The target is HxlR, a bacterial transcriptional activator of the helix-turn-helix type. The site considered here sets a mixed chemical problem. Its helices carry acidic, basic and neutral polar side chains close together, its strands add aliphatic and aromatic surface, and a flexible loop lies near the start of the chain. A binder must therefore satisfy charge, hydrogen bonding and hydrophobic contact within one footprint. The binder is an antibody Fv, a heavy and a light variable domain. Every structure and every outcome below is computed by a model; none has been tested at the bench.

Target sequence: MRVCSEGFDEAFIDENRDMYAISFTQYILSGRWKHFILWYLREGPRRYSDIKKYLGGLSQGSLTKQLRELEQDGVIQREVYPEVPPRVEYSLTDRGKKLLPILEKMEAFGREYGG

Starting design: VH: EVQLVQSGAEVKKPGASVKVSCKASGYIFPNFAMYWVRQAPGQGLEWIGEINLLLDRINFNEKFKSRATLTVDTSTSTAYLELSSLRSEDTAVYYCARDVDYDYWGQGTLVTVSS VL: DIQMTQSPSSLSASVGDRVTITCKASQNIEEFLAWFQQKPGKAPKGLIRSVDSLDSGVPSRFSGSGSGTDFTLTISSLQPEDFATYYCQQEFIVPWTFGQGTKVEIK

Modelled complex:
């Protein structure tokens, strides 16, 4: 959450707490594919290869980098299932699940005004 | 400026315990995980474990799980690694590093275990 | 545990040389591979994340490539400050294992 400390002093942040809170949420969702990843994970855990395939018809960004940023922000987590070879999956955290209603509101706006 | 400052060198006997501190500054301490890594003389790097307050999660390399304890004191922005039942092969430099991307490292703490 | 094997263990090179270091994983780690630089008596420093993403402040002479099990760090024109030990690390499955290191020395 260091984005709001760059370019703003503490007094400006204190006077604009509602915009700072909005900016915090926007920062978590910043990146070309993060909302797609979060939405895809709403139905349960997914493998890296499944996420990569899901995004493969779209322009690229480093998927690993965006997954790492989402994990760093505490909205997704890795889970390891003990099988041979081990299966690694990504899933939403409790914090990450709280972003889903926000994405639903974004969808509703887009359907109404995006054409 | 982000800084991680570790406690000084320690000399211990086999069977004793050591507690290494890592004082953080320049960032919001609970928002980032702390990783612990060691390096035996003339050898490579070995990951010990991580503590993540954001996810309420502590992970260990299984090799250390029975002997290692990771804690934090948020009031002083300090992370701690405690390693018990020390053996001569635990002689190493112990590092703290910030988060999954290891973007900042402490200066290292030499722990020497000798009879 | 995933074993990470670096080649070579050491090399000698001159300023201006192109240096290539390889890292092989014992199983598929997809693109979860990082590179670190360590100078004597100092903490390691991150160089590259996610195979090919340079960390902040890292010169463009450093580059990474690979996927799956075979990865490469390249220094296109070695500089005096690049004489160090280099480590790869897998970030796929706990424990996050490091390679044994590659020492780059002055010829």
């Amino acid at each position: 959450m260091r984005v709001c400390s760059e370019g703003f002093d503490e007094a400006f942040i204190d006077e604009n707490r509602d915009m700072y809170a909005i900016s915090f949420t926007q920062y978590i969702l910043s990146g070309r594919w993060k909302h797609f990843i979060l939405w895809y994970l709403r139905e349960g855990p997914r493998r890296y290869s499944d996420i990569k395939k899901y995004l493969g018809g779209l322009s690229q960004g480093s998927l690993t980098k965006q997954l790492r940023e989402l994990e760093q922000d505490g909205v997704i987590q890795r889970e390891v299932y003990p099988e041979v070879p081990p299966r690694v999956e990504y899933s939403l955290t409790d914090r990450g699940k709280k972003l889903l209603p926000i994405l639903e509101k974004m969808e509703a706006f887009g359907r109404e005004y995006g054409g | 400026e982000v800084q991680l400052v570790q406690s000084g060198a320690e000399v211990k006997k086999p069977g004793a315990s050591v507690k290494v501190s890592c004082k953080a500054s320049g960032y919001i301490f609970p928002n980032f995980a702390m990783y612990w890594v060691r390096q035996a003389p003339g050898q490579g790097l070995e990951w010990i474990g991580e503590i993540n307050l954001l996810l309420d999660r502590i992970n260990f390399n299984e090799k250390f799980k029975s002997r290692a304890t990771l804690t934090v004191d948020t009031s002083t922005s300090t992370a701690y690694l405690e390693l018990s039942s020390l053996r001569s092969e635990d002689t190493a430099v112990y590092y703290c590093a910030r988060d999954v991307d290891y973007d900042y490292w402490g200066q290292g703490t030499l722990v020497t275990v000798s009879s | 545990d995933i074993q990470m094997t670096q080649s070579p263990s050491s090399l000698s090179a001159s300023v201006g040389d192109r240096v290539t270091i390889t890292c092989k994983a014992s199983q598929n780690i997809e693109e979860f591979l990082a590179w670190f630089q360590q100078k004597p008596g100092k903490a390691p420093k991150g160089l590259i994340r996610s195979v090919d993403s340079l960390d902040s402040g890292v010169p463009s002479r450093f580059s990474g490539s690979g996927s799956g099990t075979d990865f490469t760090l390249t220094i296109s024109s070695l500089q005096p400050e690049d004489f160090a030990t280099y480590y790869c690390q897998q970030e796929f499955i706990v424990p996050w294992t490091f390679g044994q290191g590659t020492k780059v020395e002055i010829k």

Residues are numbered sequentially along each chain shown, not by an antibody scheme. The prefixes H: and L: mark the binder's heavy and light chains; residues without a prefix belong to the target. The baseline is the best design so far, and at first it is the starting design.

### Trial 1: H:L54R, L:E30S

The mutations fall in CDR-H2 (H:L54R) and CDR-L1 (L:E30S). Bottom line on the pair: poorer predicted binding, so the baseline stays. In the baseline, H:L54 packs against D73 and L:E30 against Y48. The variant's complex is not modelled reliably enough to say what replaces these contacts. Arginine's positive charge might be expected to suit acidic D73, so the contacts leave the result unexplained.

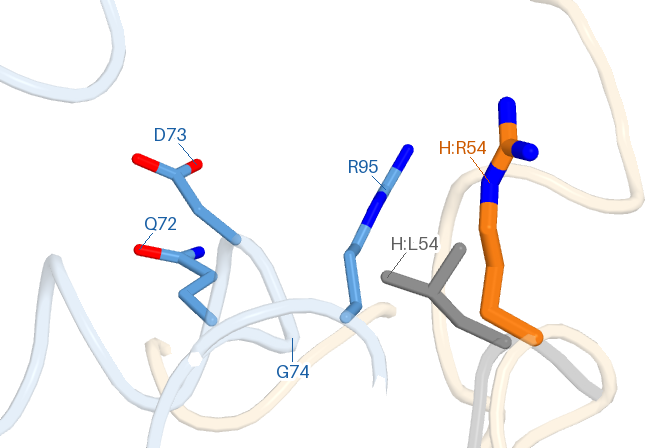
H:L54R laid onto the earlier design's pose, near Q72, D73, G74 and R95, with the old side chain gray, the new one orange and target residues blue. Throughout, dashed lines are the polar contacts of just the one model drawn; the discussion ignores those that don't recur across predictions.

### Trial 2: H:F29Y, H:N31P, H:L53E

Two mutations sit in CDR-H1 (H:F29Y, H:N31P) and one in CDR-H2 (H:L53E). As for this variant, it is predicted to bind the target better, and it becomes the baseline. None of the three original residues makes a steady target contact. Afterwards H:Y29 packs on C4 and Y20, and H:P31 on Q72, while H:E53 still touches nothing steadily. The pose also shifts: H:Y27 reaches F8, H:I28 reaches M1 and H:R98 hydrogen-bonds to the backbone of M1, while H:F32 leaves R2. The broader contact with the target's first residues may help, but the trial cannot divide credit among the three mutations.

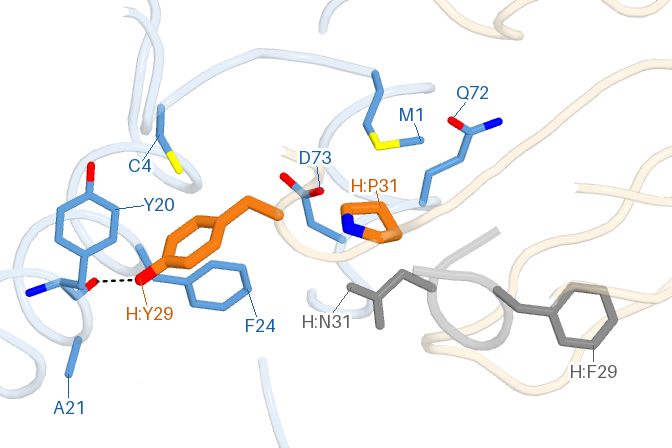
H:F29Y and H:N31P, with target residues M1, C4, Y20, A21, F24, Q72 and D73.

### Trial 3: H:A33Y, H:L54N, H:D101S

The mutations cover all three heavy-chain loops: H:A33Y in CDR-H1, H:L54N in CDR-H2 and H:D101S in CDR-H3. In the event of this combination, predicted affinity for the target will probably increase, and the variant becomes the baseline. H:A33 makes only slight contact with M1 and Q72; H:Y33 hydrogen-bonds to R68 and packs on Q72. H:L54 packs on D73; H:N54 keeps that contact and adds hydrogen bonds to R95 and to the backbone of Q72. Against this, H:D101 gives up a salt bridge with K65, leaving H:S101 only grazing K65 and E69, and H:Y27, H:I28 and H:Y29 lose their contacts with F8, M1 and C4. A plausible reading is that polar side chains suit this polar stretch, though the three mutations are not separated.

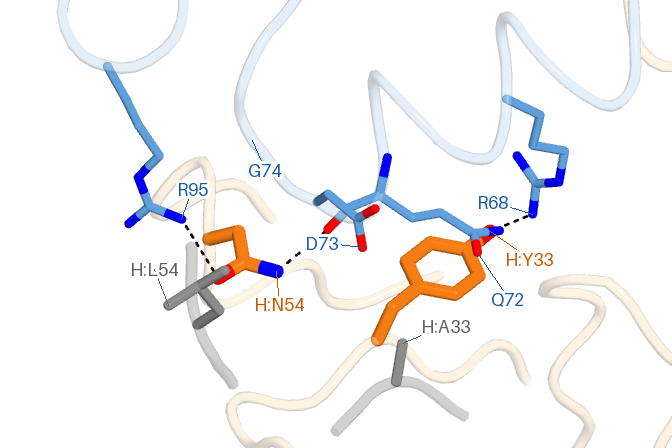
H:A33Y and H:L54N, with target residues R68, Q72, D73, G74 and R95.

### Trial 4: H:N52I, H:R57G, L:S53A

Two mutations lie in CDR-H2 (H:N52I, H:R57G) and one in CDR-L2 (L:S53A). With all three in place, the binder plausibly binds the target worse, by prediction, and the baseline stays. H:N52 hydrogen-bonds to the backbone of E71, and H:R57 forms a salt bridge with the same residue. H:I52 only grazes E71 and Q72, and H:G57 has no steady contact. L:S53 packs on S62, whereas L:A53 merely brushes G61. The pose shifts, bringing H:Y27, H:I28 and H:Y29 to S5, M1 and C4, but L:S50 loses hydrogen bonds to S62 and the backbone of T64. Probably the lost polar contacts cost more than the new ones return.

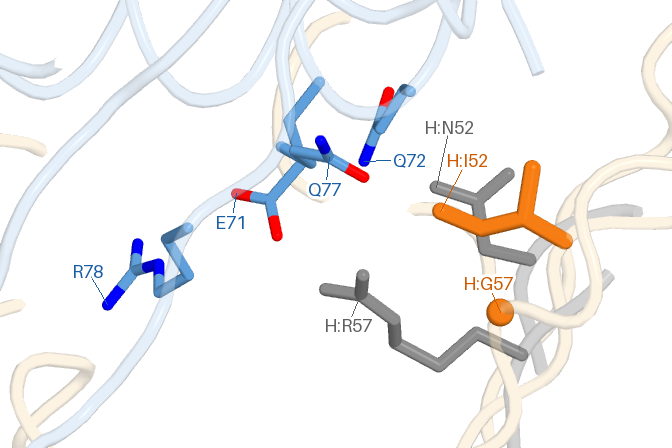
H:N52I and H:R57G, with target residues E71, Q72, Q77 and R78.

### Trial 5: H:Y35W, H:Y104K, L:S53W

The mutations are H:Y35W in CDR-H1, H:Y104K in CDR-H3 and L:S53W in CDR-L2. Together they probably impair binding, and the predicted loss is large; the baseline stays. Neither heavy-chain position touches the target steadily before or after. L:W53 keeps the contact with S62 and adds G61. Elsewhere, as the pose shifts, H:Y29 leaves F24, H:Y33 loses its hydrogen bond to R68 and H:L55 leaves G74. Any harm from the two heavy-chain mutations is thus likely to be indirect, and the contacts do not say which mutation is responsible.

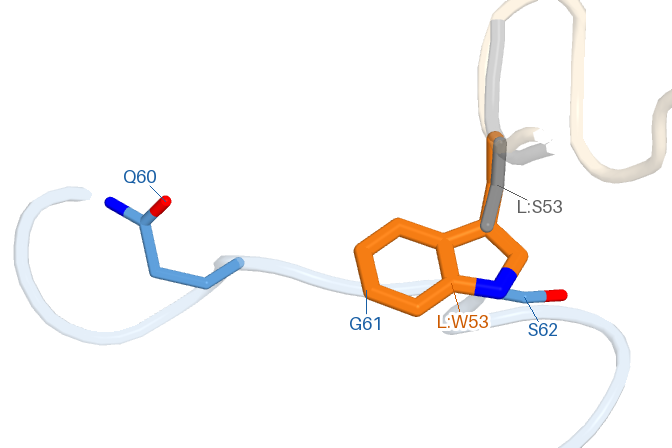
L:S53W, with target residues Q60, G61 and S62.

### Trial 6: H:I28W, L:S53G

H:I28W lies in CDR-H1 and L:S53G in CDR-L2. Bottom line on the pair: much poorer predicted binding, and the baseline stays. H:I28 packs on F8, and its backbone hydrogen-bonds to Y20; L:S53 packs on S62. The model finds no dependable placement for the variant, so its new contacts are unknown. Tryptophan is far bulkier than isoleucine and may not fit this place, although the glycine could also contribute.

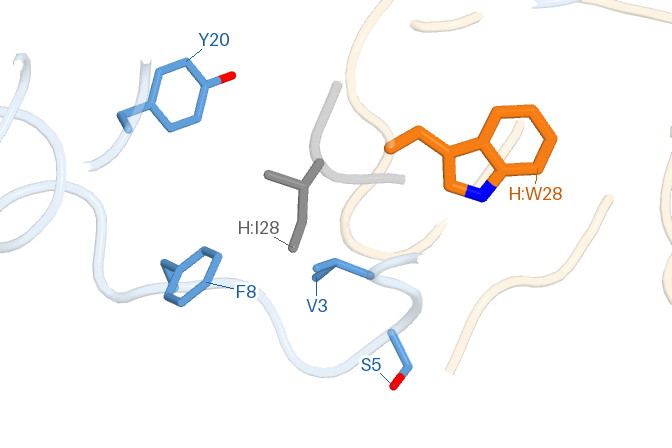
H:I28W laid onto the earlier design's pose, near V3, S5, F8 and Y20.

### Trial 7: H:Y29F, H:N54S, L:F32N

The mutations fall in CDR-H1 (H:Y29F), CDR-H2 (H:N54S) and CDR-L1 (L:F32N). As for this variant, it is predicted to bind the target far worse, and the baseline stays. All three original residues are busy. H:Y29 hydrogen-bonds to the backbone of Y20 and F24 and packs on Y20, S23, F24 and Y27. H:N54 hydrogen-bonds to R95 and the backbone of Q72 and packs on D73. L:F32 packs on Y48, T64 and Y90. The variant's pose is too uncertain to show what survives. One likely factor is polarity: phenylalanine lacks the hydroxyl of tyrosine, while asparagine puts a polar group where an aromatic ring had been.

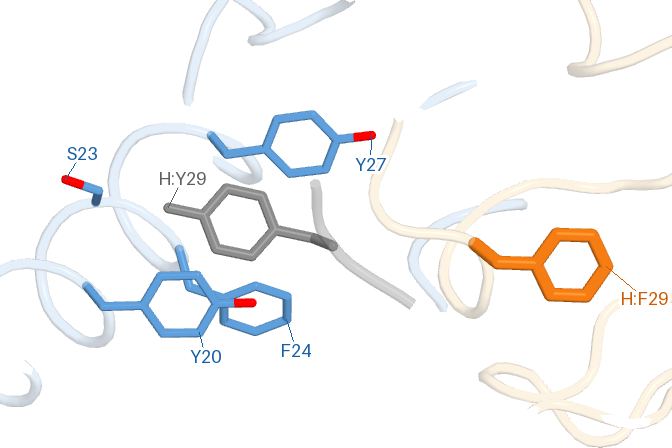
H:Y29F laid onto the earlier design's pose, near Y20, S23, F24 and Y27.

### Trial 8: H:G26R, H:D99G

H:G26R lies in CDR-H1 and H:D99G in CDR-H3. In the event of both mutations, predicted affinity will probably decrease sharply; the baseline stays. H:G26 lightly touches C4 and S5, and H:R26 lightly touches E6 instead. H:D99 has a marginal contact with Q72, which H:G99 loses. On the light chain, L:F32 no longer packs on Y90. These changes look too small to explain so large a predicted loss.

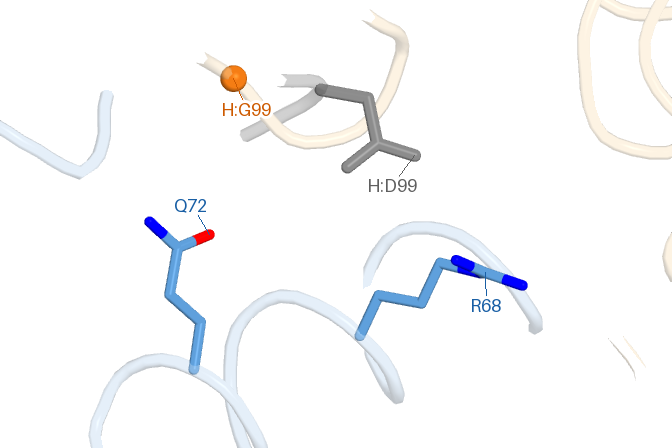
H:D99G, with target residues R68 and Q72.

### Trial 9: H:Y29F, H:S101K, L:I93V

The mutations sit in CDR-H1 (H:Y29F), CDR-H3 (H:S101K) and CDR-L3 (L:I93V). With them in place, the binder plausibly binds the target much worse, by prediction, and the baseline stays. H:F29 packs only on F24, without the hydrogen bonds to the backbone of Y20 and F24 or the wider packing of H:Y29. H:S101 merely grazes K65 and E69; H:K101 lies against R68. L:I93 packs on P86 and V88, L:V93 on V80, and L:W96 loses R68. Placing lysine's positive charge beside R68 is probably unfavourable, but the other mutations may matter as much.

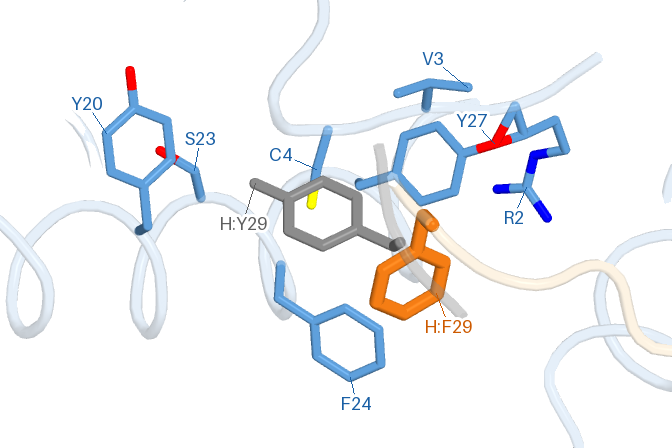
H:Y29F, with target residues R2, V3, C4, Y20, S23, F24 and Y27.

### Trial 10: H:R57N, L:E30D, L:I93L

The mutations are H:R57N in CDR-H2, L:E30D in CDR-L1 and L:I93L in CDR-L3. Together they probably make no difference to binding, as far as the prediction can tell, and the baseline stays. H:R57 loses its salt bridge with E71, and H:N57 finds no steady partner. L:D30 still packs on Y48. L:L93 keeps P86 but exchanges V88 for V80. L:S50 trades a hydrogen bond to S62 for one to the backbone of K65. The light-chain replacements are close in character to the originals, which may be why the set is tolerated.

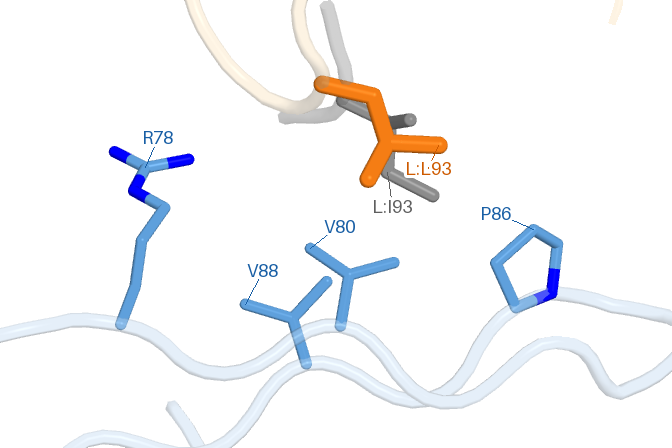
L:I93L, with target residues R78, V80, P86 and V88.

### Trial 11: H:Y29Q, H:V100Q, L:I93V

The mutations lie in CDR-H1 (H:Y29Q), CDR-H3 (H:V100Q) and CDR-L3 (L:I93V). Bottom line on the set: poorer predicted binding, and the baseline stays. H:Y29's hydrogen bonds and packing shrink to a faint contact between H:Q29 and Y20. H:V100 only grazes E69 and Q72, whereas H:Q100 hydrogen-bonds to D73. L:V93 moves from P86 and V88 to V80. L:S50 loses S62, while L:S53 gains G61. Glutamine has no aromatic ring to pack among the target's aromatic residues, a likely part of the loss.

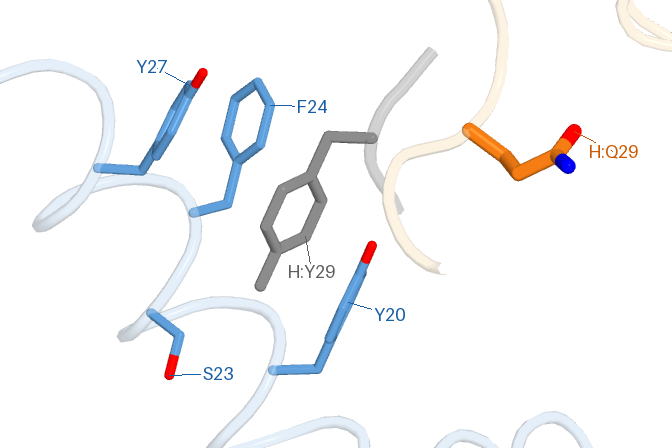
H:Y29Q, with target residues Y20, S23, F24 and Y27.

### Trial 12: H:M34A, L:I29V

H:M34A lies in CDR-H1 and L:I29V in CDR-L1. As for this variant, it is predicted to bind the target far better, and it becomes the baseline. Neither position makes steady contact with the target, before or after. The gains appear elsewhere: H:Y102 hydrogen-bonds to R68, and L:E91 forms a salt bridge with it. Both mutations shorten a hydrophobic side chain, so an indirect effect on the loops is possible, but the contacts do not show how it arises or which mutation matters.

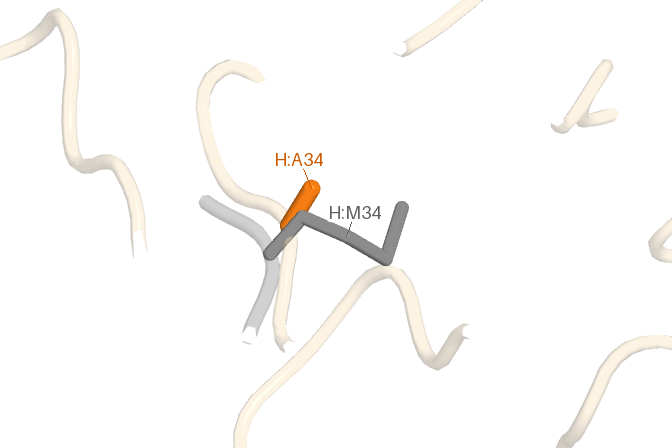
H:M34A, with no target residue close enough to be drawn.

### Trial 13: H:Y29F, H:N54L

H:Y29F lies in CDR-H1 and H:N54L in CDR-H2. In the event of both mutations, predicted affinity will probably decrease by a wide margin; the baseline stays. H:F29 still packs on Y20, S23, F24 and Y27, but the hydrogen bonds to the backbone of Y20 and F24 are gone. H:L54 likewise packs on D73 and R95 without hydrogen bonds to R95 or the backbone of Q72. H:I28, H:N52 and H:L55 also lose contacts, with Y20, E71 and E71 respectively, while L:E30 gains a salt bridge with R47. Since packing at both mutated positions persists, the missing hydrogen bonds are a reasonable suspect.

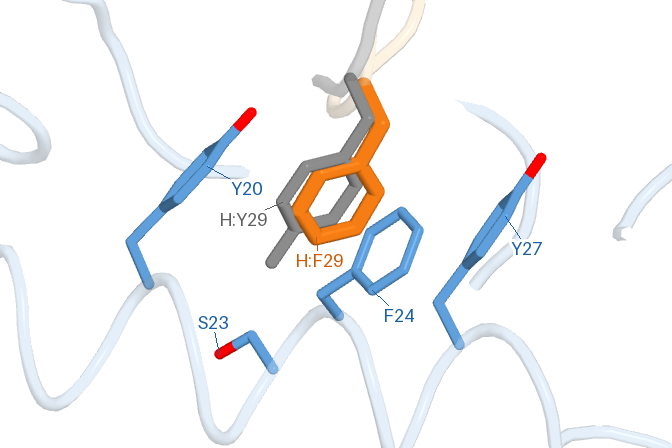
H:Y29F, with target residues Y20, S23, F24 and Y27.

### Trial 14: H:N52Q, L:E31Y

H:N52Q lies in CDR-H2 and L:E31Y in CDR-L1. With both in place, the binder plausibly binds the target much worse, by prediction, and the baseline stays. H:N52 hydrogen-bonds to the backbone of E71; H:Q52 does so to that of Q72, and both pack on Q72. L:E31 hydrogen-bonds to Y48 and forms a salt bridge with K52, but L:Y31 packs on Q60 instead. H:N54 loses its contacts with Q72, D73 and R95. New contacts from L:F32 and L:E91 to R78, and from L:S50 to G61, do not compensate in the prediction. Tyrosine cannot supply the negative charge that pairs with K52, a probable part of the cost.

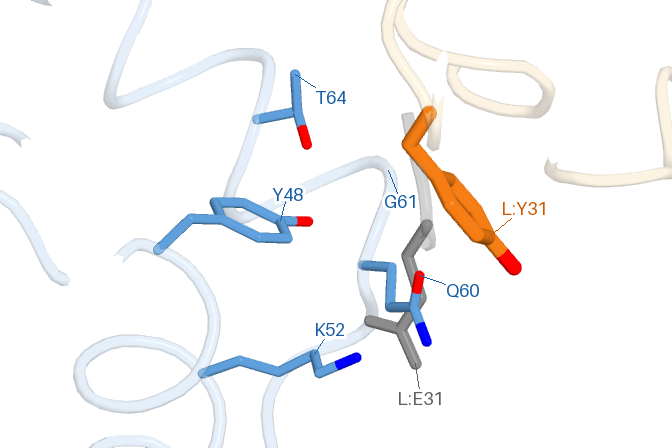
L:E31Y, with target residues Y48, K52, Q60, G61 and T64.

### Trial 15: L:E31G, L:F32V, L:S53L

Two mutations lie in CDR-L1 (L:E31G, L:F32V) and one in CDR-L2 (L:S53L). Together they probably impair binding, again with a large predicted loss, and the baseline stays. L:G31 only grazes Q60, giving up Y48 and K52. L:V32 packs on T64 but no longer on Y48 or Y90. L:L53 keeps G61 and exchanges S62 for K65. L:S50 moves from S62 to G61 and loses its hydrogen bond to the backbone of T64, and L:I93 leaves V80. Loss of both a charge and an aromatic ring probably weakens this corner, though the shares are unknown.

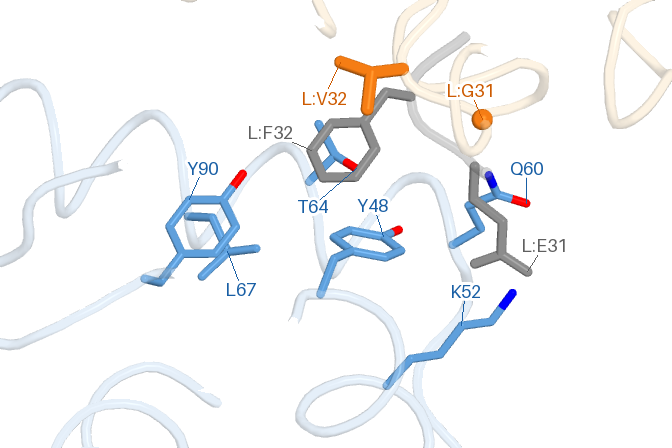
L:E31G and L:F32V, with target residues Y48, K52, Q60, T64, L67 and Y90.

### The final design

The best design overall is the baseline set in trial 12, predicted to bind far better than the starting design. It carries H:F29Y, H:N31P, H:A33Y, H:M34A, H:L53E, H:L54N, H:D101S and L:I29V.

Final design: VH: EVQLVQSGAEVKKPGASVKVSCKASGYIYPPFYAYWVRQAPGQGLEWIGEINENLDRINFNEKFKSRATLTVDTSTSTAYLELSSLRSEDTAVYYCARDVSYDYWGQGTLVTVSS VL: DIQMTQSPSSLSASVGDRVTITCKASQNVEEFLAWFQQKPGKAPKGLIRSVDSLDSGVPSRFSGSGSGTDFTLTISSLQPEDFATYYCQQEFIVPWTFGQGTKVEIK

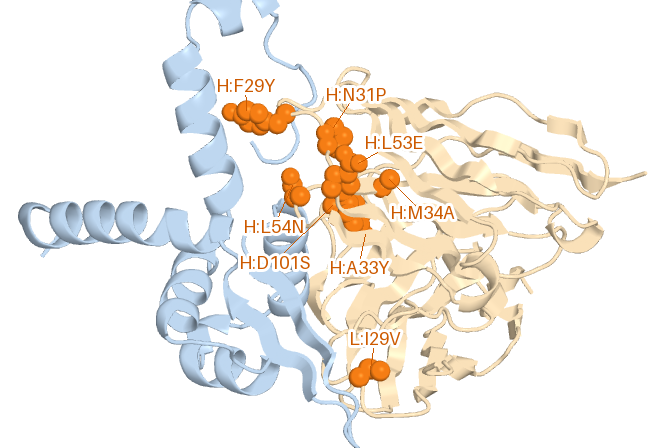
The whole final complex, with the target pale blue, the binder pale orange and side chains that differ from the start shown as orange spheres.

### What this target wants from a binder

The predictions favor a tyrosine at H:29, where an aromatic ring packs among Y20, F24 and Y27 and a hydroxyl allows hydrogen bonds to the backbone. Phenylalanine and glutamine appear there only in sets that fare worse, though never alone. In CDR-H2, asparagine is favored at H:54, beside Q72, D73 and R95; arginine, serine and leucine all occur in poorer sets, so polarity alone is not enough. H:N52 also looks worth keeping, since neither isoleucine nor the longer glutamine appears in a successful set.

R68 is a focus of the final interface, met by acids at H:50 and L:91 and by tyrosines at H:33 and H:102. Additional positive charge nearby is best avoided, as the lysine at H:101 suggests. On the light chain, the predictions favor an acid at L:31 for K52 and an aromatic ring at L:32 for Y48, T64 and Y90. An aliphatic side chain suits L:93. A small serine at L:53 is the cautious choice, although that evidence is always mixed with other mutations. H:57 seems more forgiving, at least towards asparagine.

Finally, positions that never touch the target can still matter: H:M34A and L:I29V accompany a large predicted gain, and H:Y35W and H:Y104K a large predicted loss. Because nearly every lesson here rests on mutations made together, single changes would be the clearest next test.